Substitutions in a minibinder against ribosome assembly factor Mrt4

The target was ribosome assembly factor Mrt4 from Piroplasmida.

Target sequence: MAISKRRNPLHTSICKKDGKKKIKLVENIRETLENFIKKNDNSTFVYLISLNNQRNSPLKTLRSLLLPGRVFYGKNKVMRIAFGTKPEDEIHDNIHKISKNINGETAVLITSEDPEVVIKKVKEYKVRDFSKAGNIATDTIVLKVDGKEFDEIPGSMEPQFRQLGMPTALNMGKIILMGDFTLCEKDKPLTPNQTHLLKLFGIRMSLFEANVLGFWNDGHYKQLA

Starting minibinder sequence: GFDVDLDGINIAVFPRPGYPVKAYFEYRGEYYKVQFRAEGLTEEERAELVRRKVAEFLRRKFQ

Co-folded model of the target and the binder:
Amino acid sequence: MAISKRRNPLHTSICKKDGKKKIKLVENIRETLENFIKKNDNSTFVYLISLNNQRNSPLKTLRSLLLPGRVFYGKNKVMRIAFGTKPEDEIHDNIHKISKNINGETAVLITSEDPEVVIKKVKEYKVRDFSKAGNIATDTIVLKVDGKEFDEIPGSMEPQFRQLGMPTALNMGKIILMGDFTLCEKDKPLTPNQTHLLKLFGIRMSLFEANVLGFWNDGHYKQLA
Amino acid sequence: GFDVDLDGINIAVFPRPGYPVKAYFEYRGEYYKVQFRAEGLTEEERAELVRRKVAEFLRRKFQ
Repeated sequence: MAISKRRNPLHTSICKKDGKKKIKLVENIRETLENFIKKNDNSTFVYLISLNNQRNSPLKTLRSLLLPGRVFYGKNKVMRIAFGTKPEDEIHDNIHKISKNINGETAVLITSEDPEVVIKKVKEYKVRDFSKAGNIATDTIVLKVDGKEFDEIPGSMEPQFRQLGMPTALNMGKIILMGDFTLCEKDKPLTPNQTHLLKLFGIRMSLFEANVLGFWNDGHYKQLA
Repeated sequence: GFDVDLDGINIAVFPRPGYPVKAYFEYRGEYYKVQFRAEGLTEEERAELVRRKVAEFLRRKFQ
């Protein structure tokens, strides 16, 4: 008797929370797709959306923009399972091509909106935010001794700038630079100190943006990019 | 579905019996939809109708 072949106890107990989240995501994607197909028939689309500089708040707003469509963003392997990865296990004709193109930071949108509307909405949605450490600087920023960058900054903040590596001092209660300072260099990864300085100066280098990579409709997949 | 070429424009065509033909394409950085009824046509006739409808759309929109 194969007692050592537990029904689901071992893989459930080892990956219990992860396994339940994976099963639930797969079920939600499939249920959502079938509900859209049942209601909208050949007007049901599955879009593959690349996310650049992904952040939770901009993604939440993007979800709202795309309602009543449903946006799914989970582990790539799990989302691939939902659609099937081969013609033999796909849930609809040619939908495995969605799975083959799920790479990197990718979300899936299920909706009844046509490509010309969706592609435009996604392309036009852009949000500036502060960069995180490790992000690549988009610009070189050099602060000059006679610059105006400190004009709107209280003198009480001078120790914070000095601690972050800037050659600052106080002169009559105002922050001054004692020498030119390169905050960051274009195309180089930002350090934690550099991102903190960018934030103190209110400089938002990160751009959240999304693009439609392709879509599936009625048994046909179209690649865009 | 299938693709049709019109002077370098790749047109993605989604026909379904009993429904209007849907055609999607990119032109000058924007994505467009053209939709029309086309029943009882051969594959070649349908492709030519798609080309004509897209050409008419472009003429009207970009004159």

All structures and binding changes described here were predicted by a computational model, and none was observed in an experiment.

The first candidate carried Y19R, in a loop of the binder, and its predicted binding was much weaker than that of the starting design. Tyr19 had formed a hydrogen bond with target Asp41 and rested against target Asn42. Arginine might seem a natural partner for an aspartate, but the model could not place this binder reliably, leaving no new contacts to interpret. The starting sequence remained the working design.

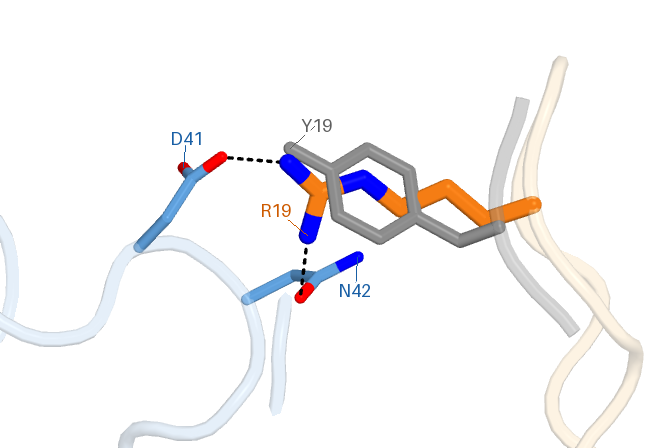
Y19R beside Asp41 and Asn42, with the old side chain in gray, the new one in orange and the target residues in blue. The close-ups each come from a single predicted structure, whose polar contacts are dashed; only those that persist from model to model count as bonds in the text.

Alanine at the same position, Y19A, also made predicted binding much weaker. A methyl group offers neither the hydroxyl nor the broad ring of tyrosine, so losing the contacts with target Asp41 and Asn42 was a plausible cause, although no dependable bound structure emerged to confirm it.

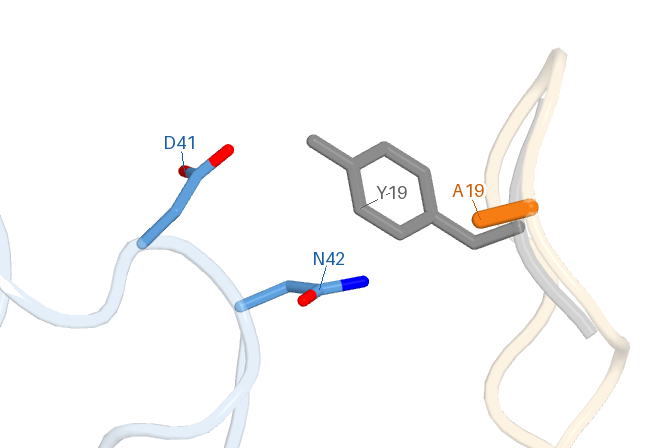
Y19A in the binder loop, with target Asp41 and Asn42.

F14Y, on the binder's second strand, gave far weaker predicted binding. Phe14 had packed against target Phe215, Asn217 and His220, whereas the tyrosine version had no trustworthy pose. The residues differ only by a hydroxyl, which suggests that this site had no room for it or no partner to compensate for its removal from water.

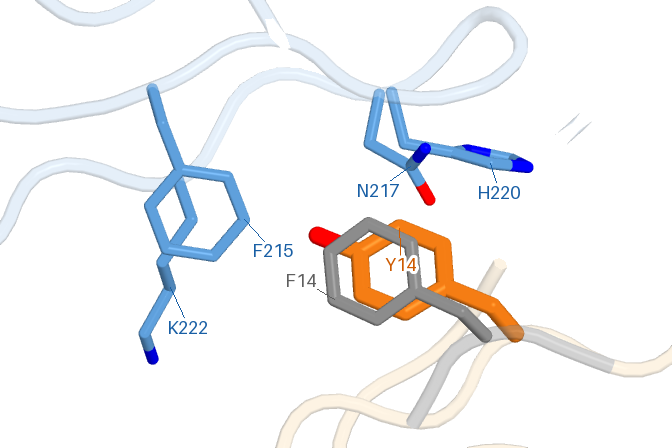
F14Y among target Phe215, Asn217, His220 and Lys222.

With Y31M, on the fourth strand, predicted binding was stronger. Methionine lay against the same target residues as tyrosine had: Pro115, Glu116, Ile119 and Leu224. Its flexible, nonpolar chain may have fitted this largely hydrophobic patch better than a rigid ring. Elsewhere, binder Tyr24 gained packing against target Phe215, while binder Asp3 lost its salt bridge to target Lys222 and binder Tyr19 its packing against target Asn42. This candidate became the working design.

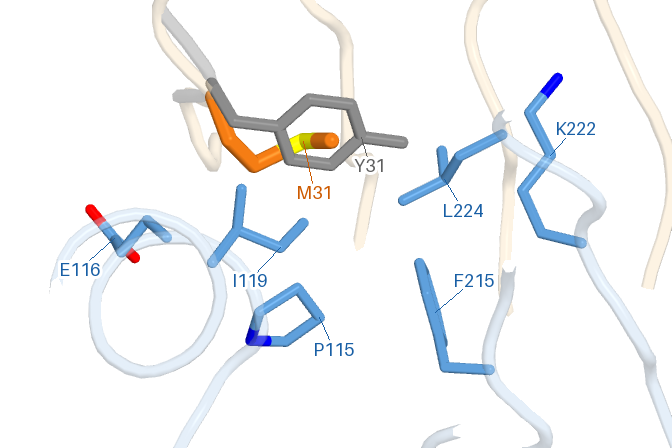
Y31M with target Pro115, Glu116, Ile119, Phe215, Lys222 and Leu224.

The second-strand substitution N10S strengthened predicted binding and was carried forward alongside Met31. Asn10 had made a hydrogen bond to target Lys222, and Ser10 did so too, so the contacts did not explain the gain. Serine may simply have supplied that bond with less bulk, or sat more comfortably in a strand.

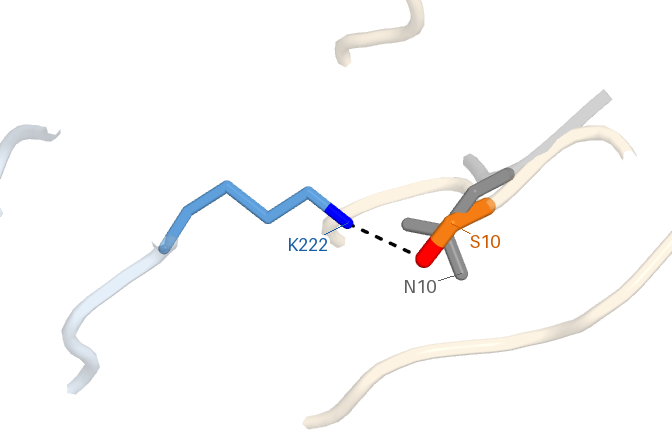
N10S next to target Lys222.

Predicted binding became much weaker with A12S, farther along the same strand. Ala12 had packed against target Lys222. Serine kept that contact and added a hydrogen bond to the lysine, while binder Tyr24 lost its packing against target Asp114. An added hydrogen bond need not be a net gain, because a hydroxyl gives up its bonds to water on entering an interface. That cost may have outweighed the benefit here, and Ala12 was kept.

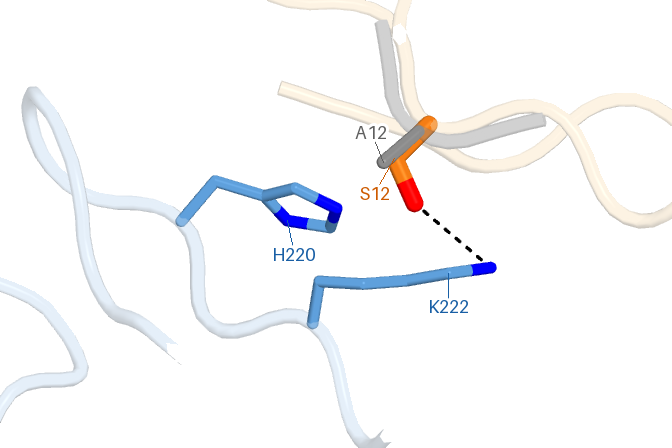
A12S with target His220 and Lys222.

The candidate with K22R, on the third strand, was predicted to bind more strongly. Like lysine, arginine formed hydrogen bonds with the backbone of target Asn42 and with target Asn217. Since the partners were unchanged, the reason is uncertain, but arginine's broad guanidinium group may have spanned them with better geometry. The working design now carried N10S/K22R/Y31M.

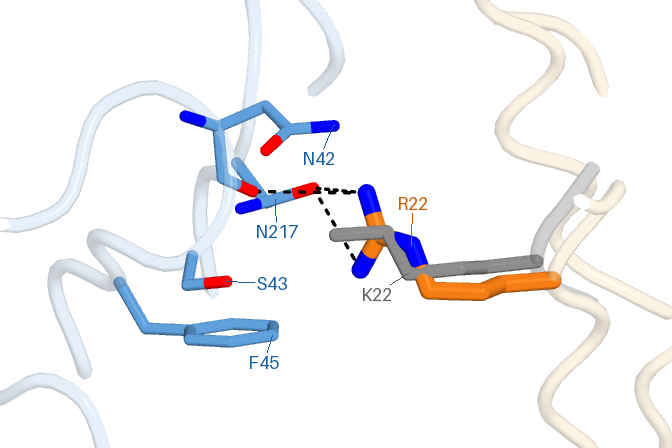
K22R near target Asn42, Ser43, Phe45 and Asn217.

R16T, in a binder loop, weakened predicted binding. Arg16 had formed salt bridges with target Asp41 and Asp218 while leaning on target Asn42. Threonine still packed against Asn42 and made hydrogen bonds to Asn42 and Asp218, but the salt bridges were gone, as was the packing of binder Lys33 against target Glu116. Neutral hydrogen bonds were apparently an incomplete replacement for a positive charge between acidic residues, and Arg16 stayed.

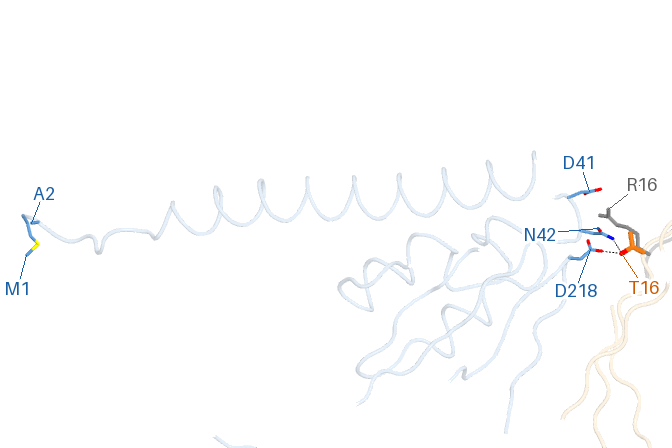
R16T with target Met1, Ala2, Asp41, Asn42 and Asp218.

Much weaker predicted binding followed K33A, on the fourth strand. Lys33 had lain along target Asp114 and Glu116 and formed a salt bridge with Asp114. The model found no convincing placement for the alanine variant, probably because it lacked both the reach and the charge that suit this acidic spot.

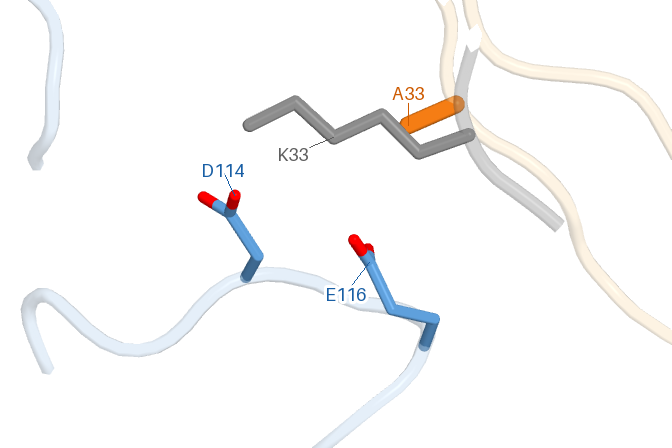
K33A opposite target Asp114 and Glu116.

On the first strand, D3A left predicted binding far weaker. In the working design, Asp3 made a hydrogen bond to target His220, which an alanine side chain cannot do. The new complex was too uncertain to read, but the result suggested that Asp3 still mattered after its earlier salt bridge to target Lys222 had gone.

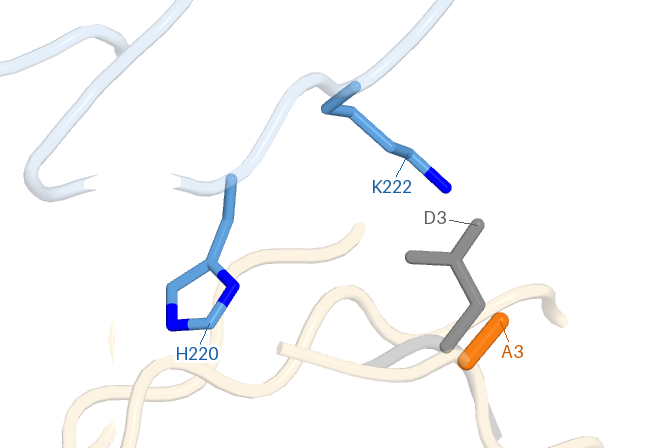
D3A with target His220 and Lys222.

G1T changed the binder's N-terminal residue, and predicted binding was much weaker. Gly1 had only grazed target His220, and threonine made no consistent contact with the target. So small a difference in contacts did not account for so large a loss. The working design kept its glycine.

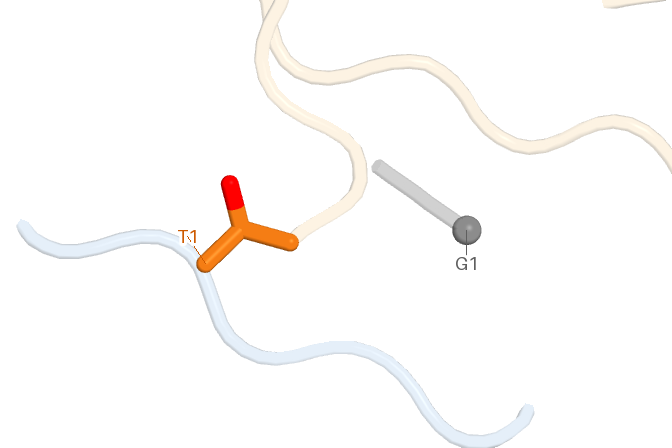
G1T with the old binder laid onto the new pose and no target residue close enough to be drawn.

M31F put an aromatic ring back at this fourth-strand position and gave weaker predicted binding. Phenylalanine retained methionine's contacts with target Pro115, Glu116, Ile119 and Leu224, and also reached target Phe215. Touching more of the target therefore did not ensure a better result. Methionine had now outperformed both tyrosine and phenylalanine, suggesting that its shape or flexibility mattered beyond the mere absence of a hydroxyl.

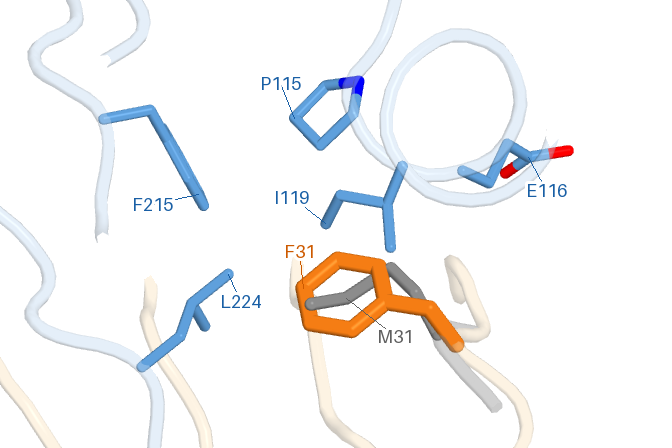
M31F against target Pro115, Glu116, Ile119, Phe215 and Leu224.

The loop substitution Y19R was tried again, now on the N10S/K22R/Y31M working design, and predicted binding was weaker. In this background Tyr19 once more packed against target Asn42, which arginine only brushed. Binder Arg16 also lost its salt bridge to target Asp218, perhaps because another positive charge unsettled the loop. The penalty was smaller than in the starting design, but tyrosine was preferred in both.

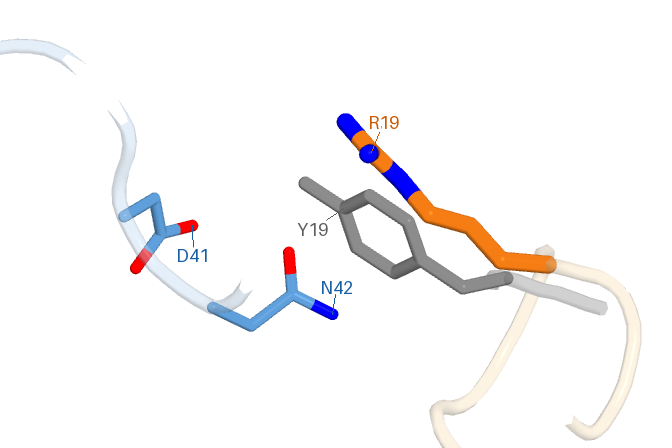
Y19R shown with target Asp41 and Asn42.

For R16Q, in the same loop, the model predicted much weaker binding. Glutamine packed against target Asn42 and formed a hydrogen bond with it, but lacked arginine's salt bridges to target Asp41 and Asp218. Binder Arg22 also lost its hydrogen bond to the Asn42 backbone, and a new bond from binder Glu26 to the backbone of target Ala225 evidently did not compensate. Together with R16T, this pointed to charge as an important part of what Arg16 supplied.

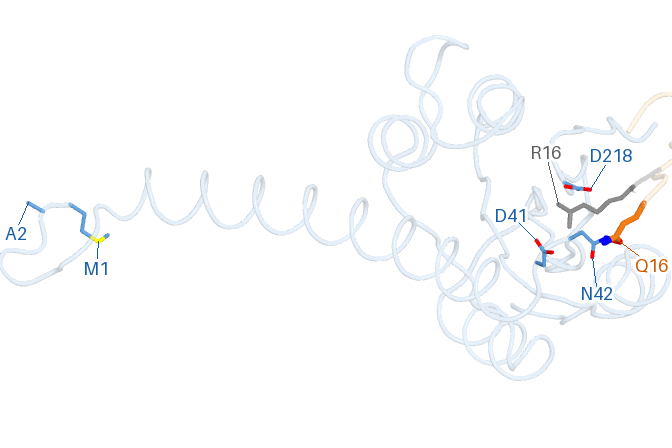
R16Q with target Met1, Ala2, Asp41, Asn42 and Asp218.

Asparagine at the N-terminus, G1N, made predicted binding far weaker. Asn1 packed against target His220, which glycine had scarcely reached, while binder Lys33 lost its packing against target Glu116. These shifts offered no clear explanation. Because threonine and asparagine both fared badly despite differing contacts, the terminus may have benefited from glycine's small size or backbone freedom.

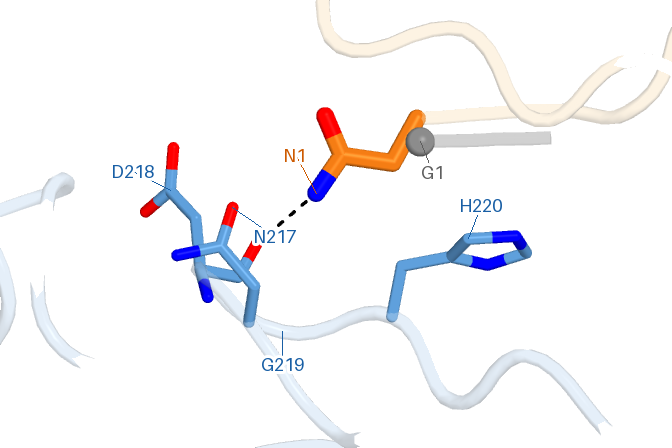
G1N near target Asn217, Asp218, Gly219 and His220.

Predicted binding was essentially unchanged by I11V, on the second strand. Isoleucine and valine each made only glancing contact with target Lys222. Both are branched, nonpolar residues suited to strands, so exchanging them at a position so little involved with the target probably disturbed little. The working design retained Ile11.

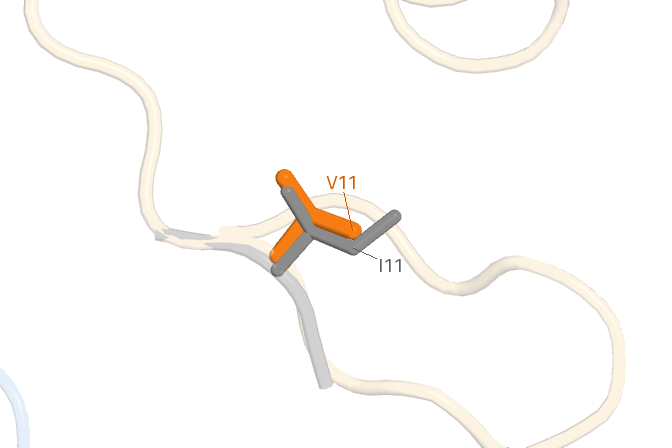
I11V, with no target residue near enough to be drawn.

The K33H candidate, altered on the fourth strand, had much weaker predicted binding. Lysine had packed against target Asp114 and Glu116 and paired its charge with Asp114, whereas histidine yielded no reliable bound arrangement. Histidine is shorter and mostly uncharged at neutral pH, so this result, like that of K33A, was consistent with a need for a long, positive side chain.

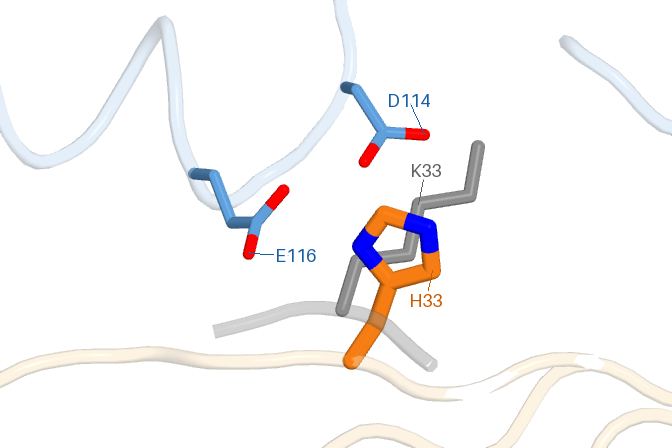
K33H opposite target Asp114 and Glu116.

The best design overall was N10S/K22R/Y31M. Its predicted binding was much stronger than that of the starting design, and its interface was modelled with confidence.

Final minibinder sequence: GFDVDLDGISIAVFPRPGYPVRAYFEYRGEMYKVQFRAEGLTEEERAELVRRKVAEFLRRKFQ

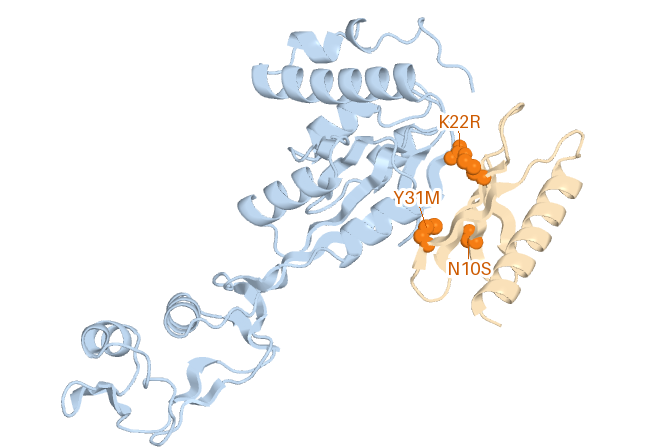
The whole final complex, with the target in pale blue, the binder in pale orange and the side chains changed by N10S/K22R/Y31M as orange spheres.

Against this target, the predictions favored a sheet with closely fitted packing side chains. Binder Phe14 lay against target Phe215, Asn217 and His220, and the small binder Ala12 against target Lys222. At binder position 31, flexible methionine suited the target patch of Pro115, Glu116, Ile119 and Leu224 better than either aromatic residue tried. Binder Tyr24 packed against target Asp114, Pro115 and Phe215 and hydrogen-bonded to Asp114, and the backbone of binder Gly29 bonded to target Lys123, though neither position was varied.

Around that packing, the predictions favored long, positive side chains on the binder: Arg16 for target Asp41 and Asp218, Lys33 for target Asp114 and Glu116, and Arg22 for target Asn217 and the Asn42 backbone. They also preferred short hydrogen-bonding residues at binder Ser10 and Asp3, facing target Lys222 and His220 respectively, and the ring of binder Tyr19 against target Asn42.

The substitutions to avoid in the binder, according to these predictions, were those that added a hydroxyl at position 12 or 14, removed the charge at position 3, 16 or 33, replaced Tyr19 with arginine or alanine, put an aromatic ring at position 31, or enlarged Gly1. Several candidates gained a contact and were still predicted to bind more weakly, so matching the size, polarity and charge of each site was a better guide than adding contacts.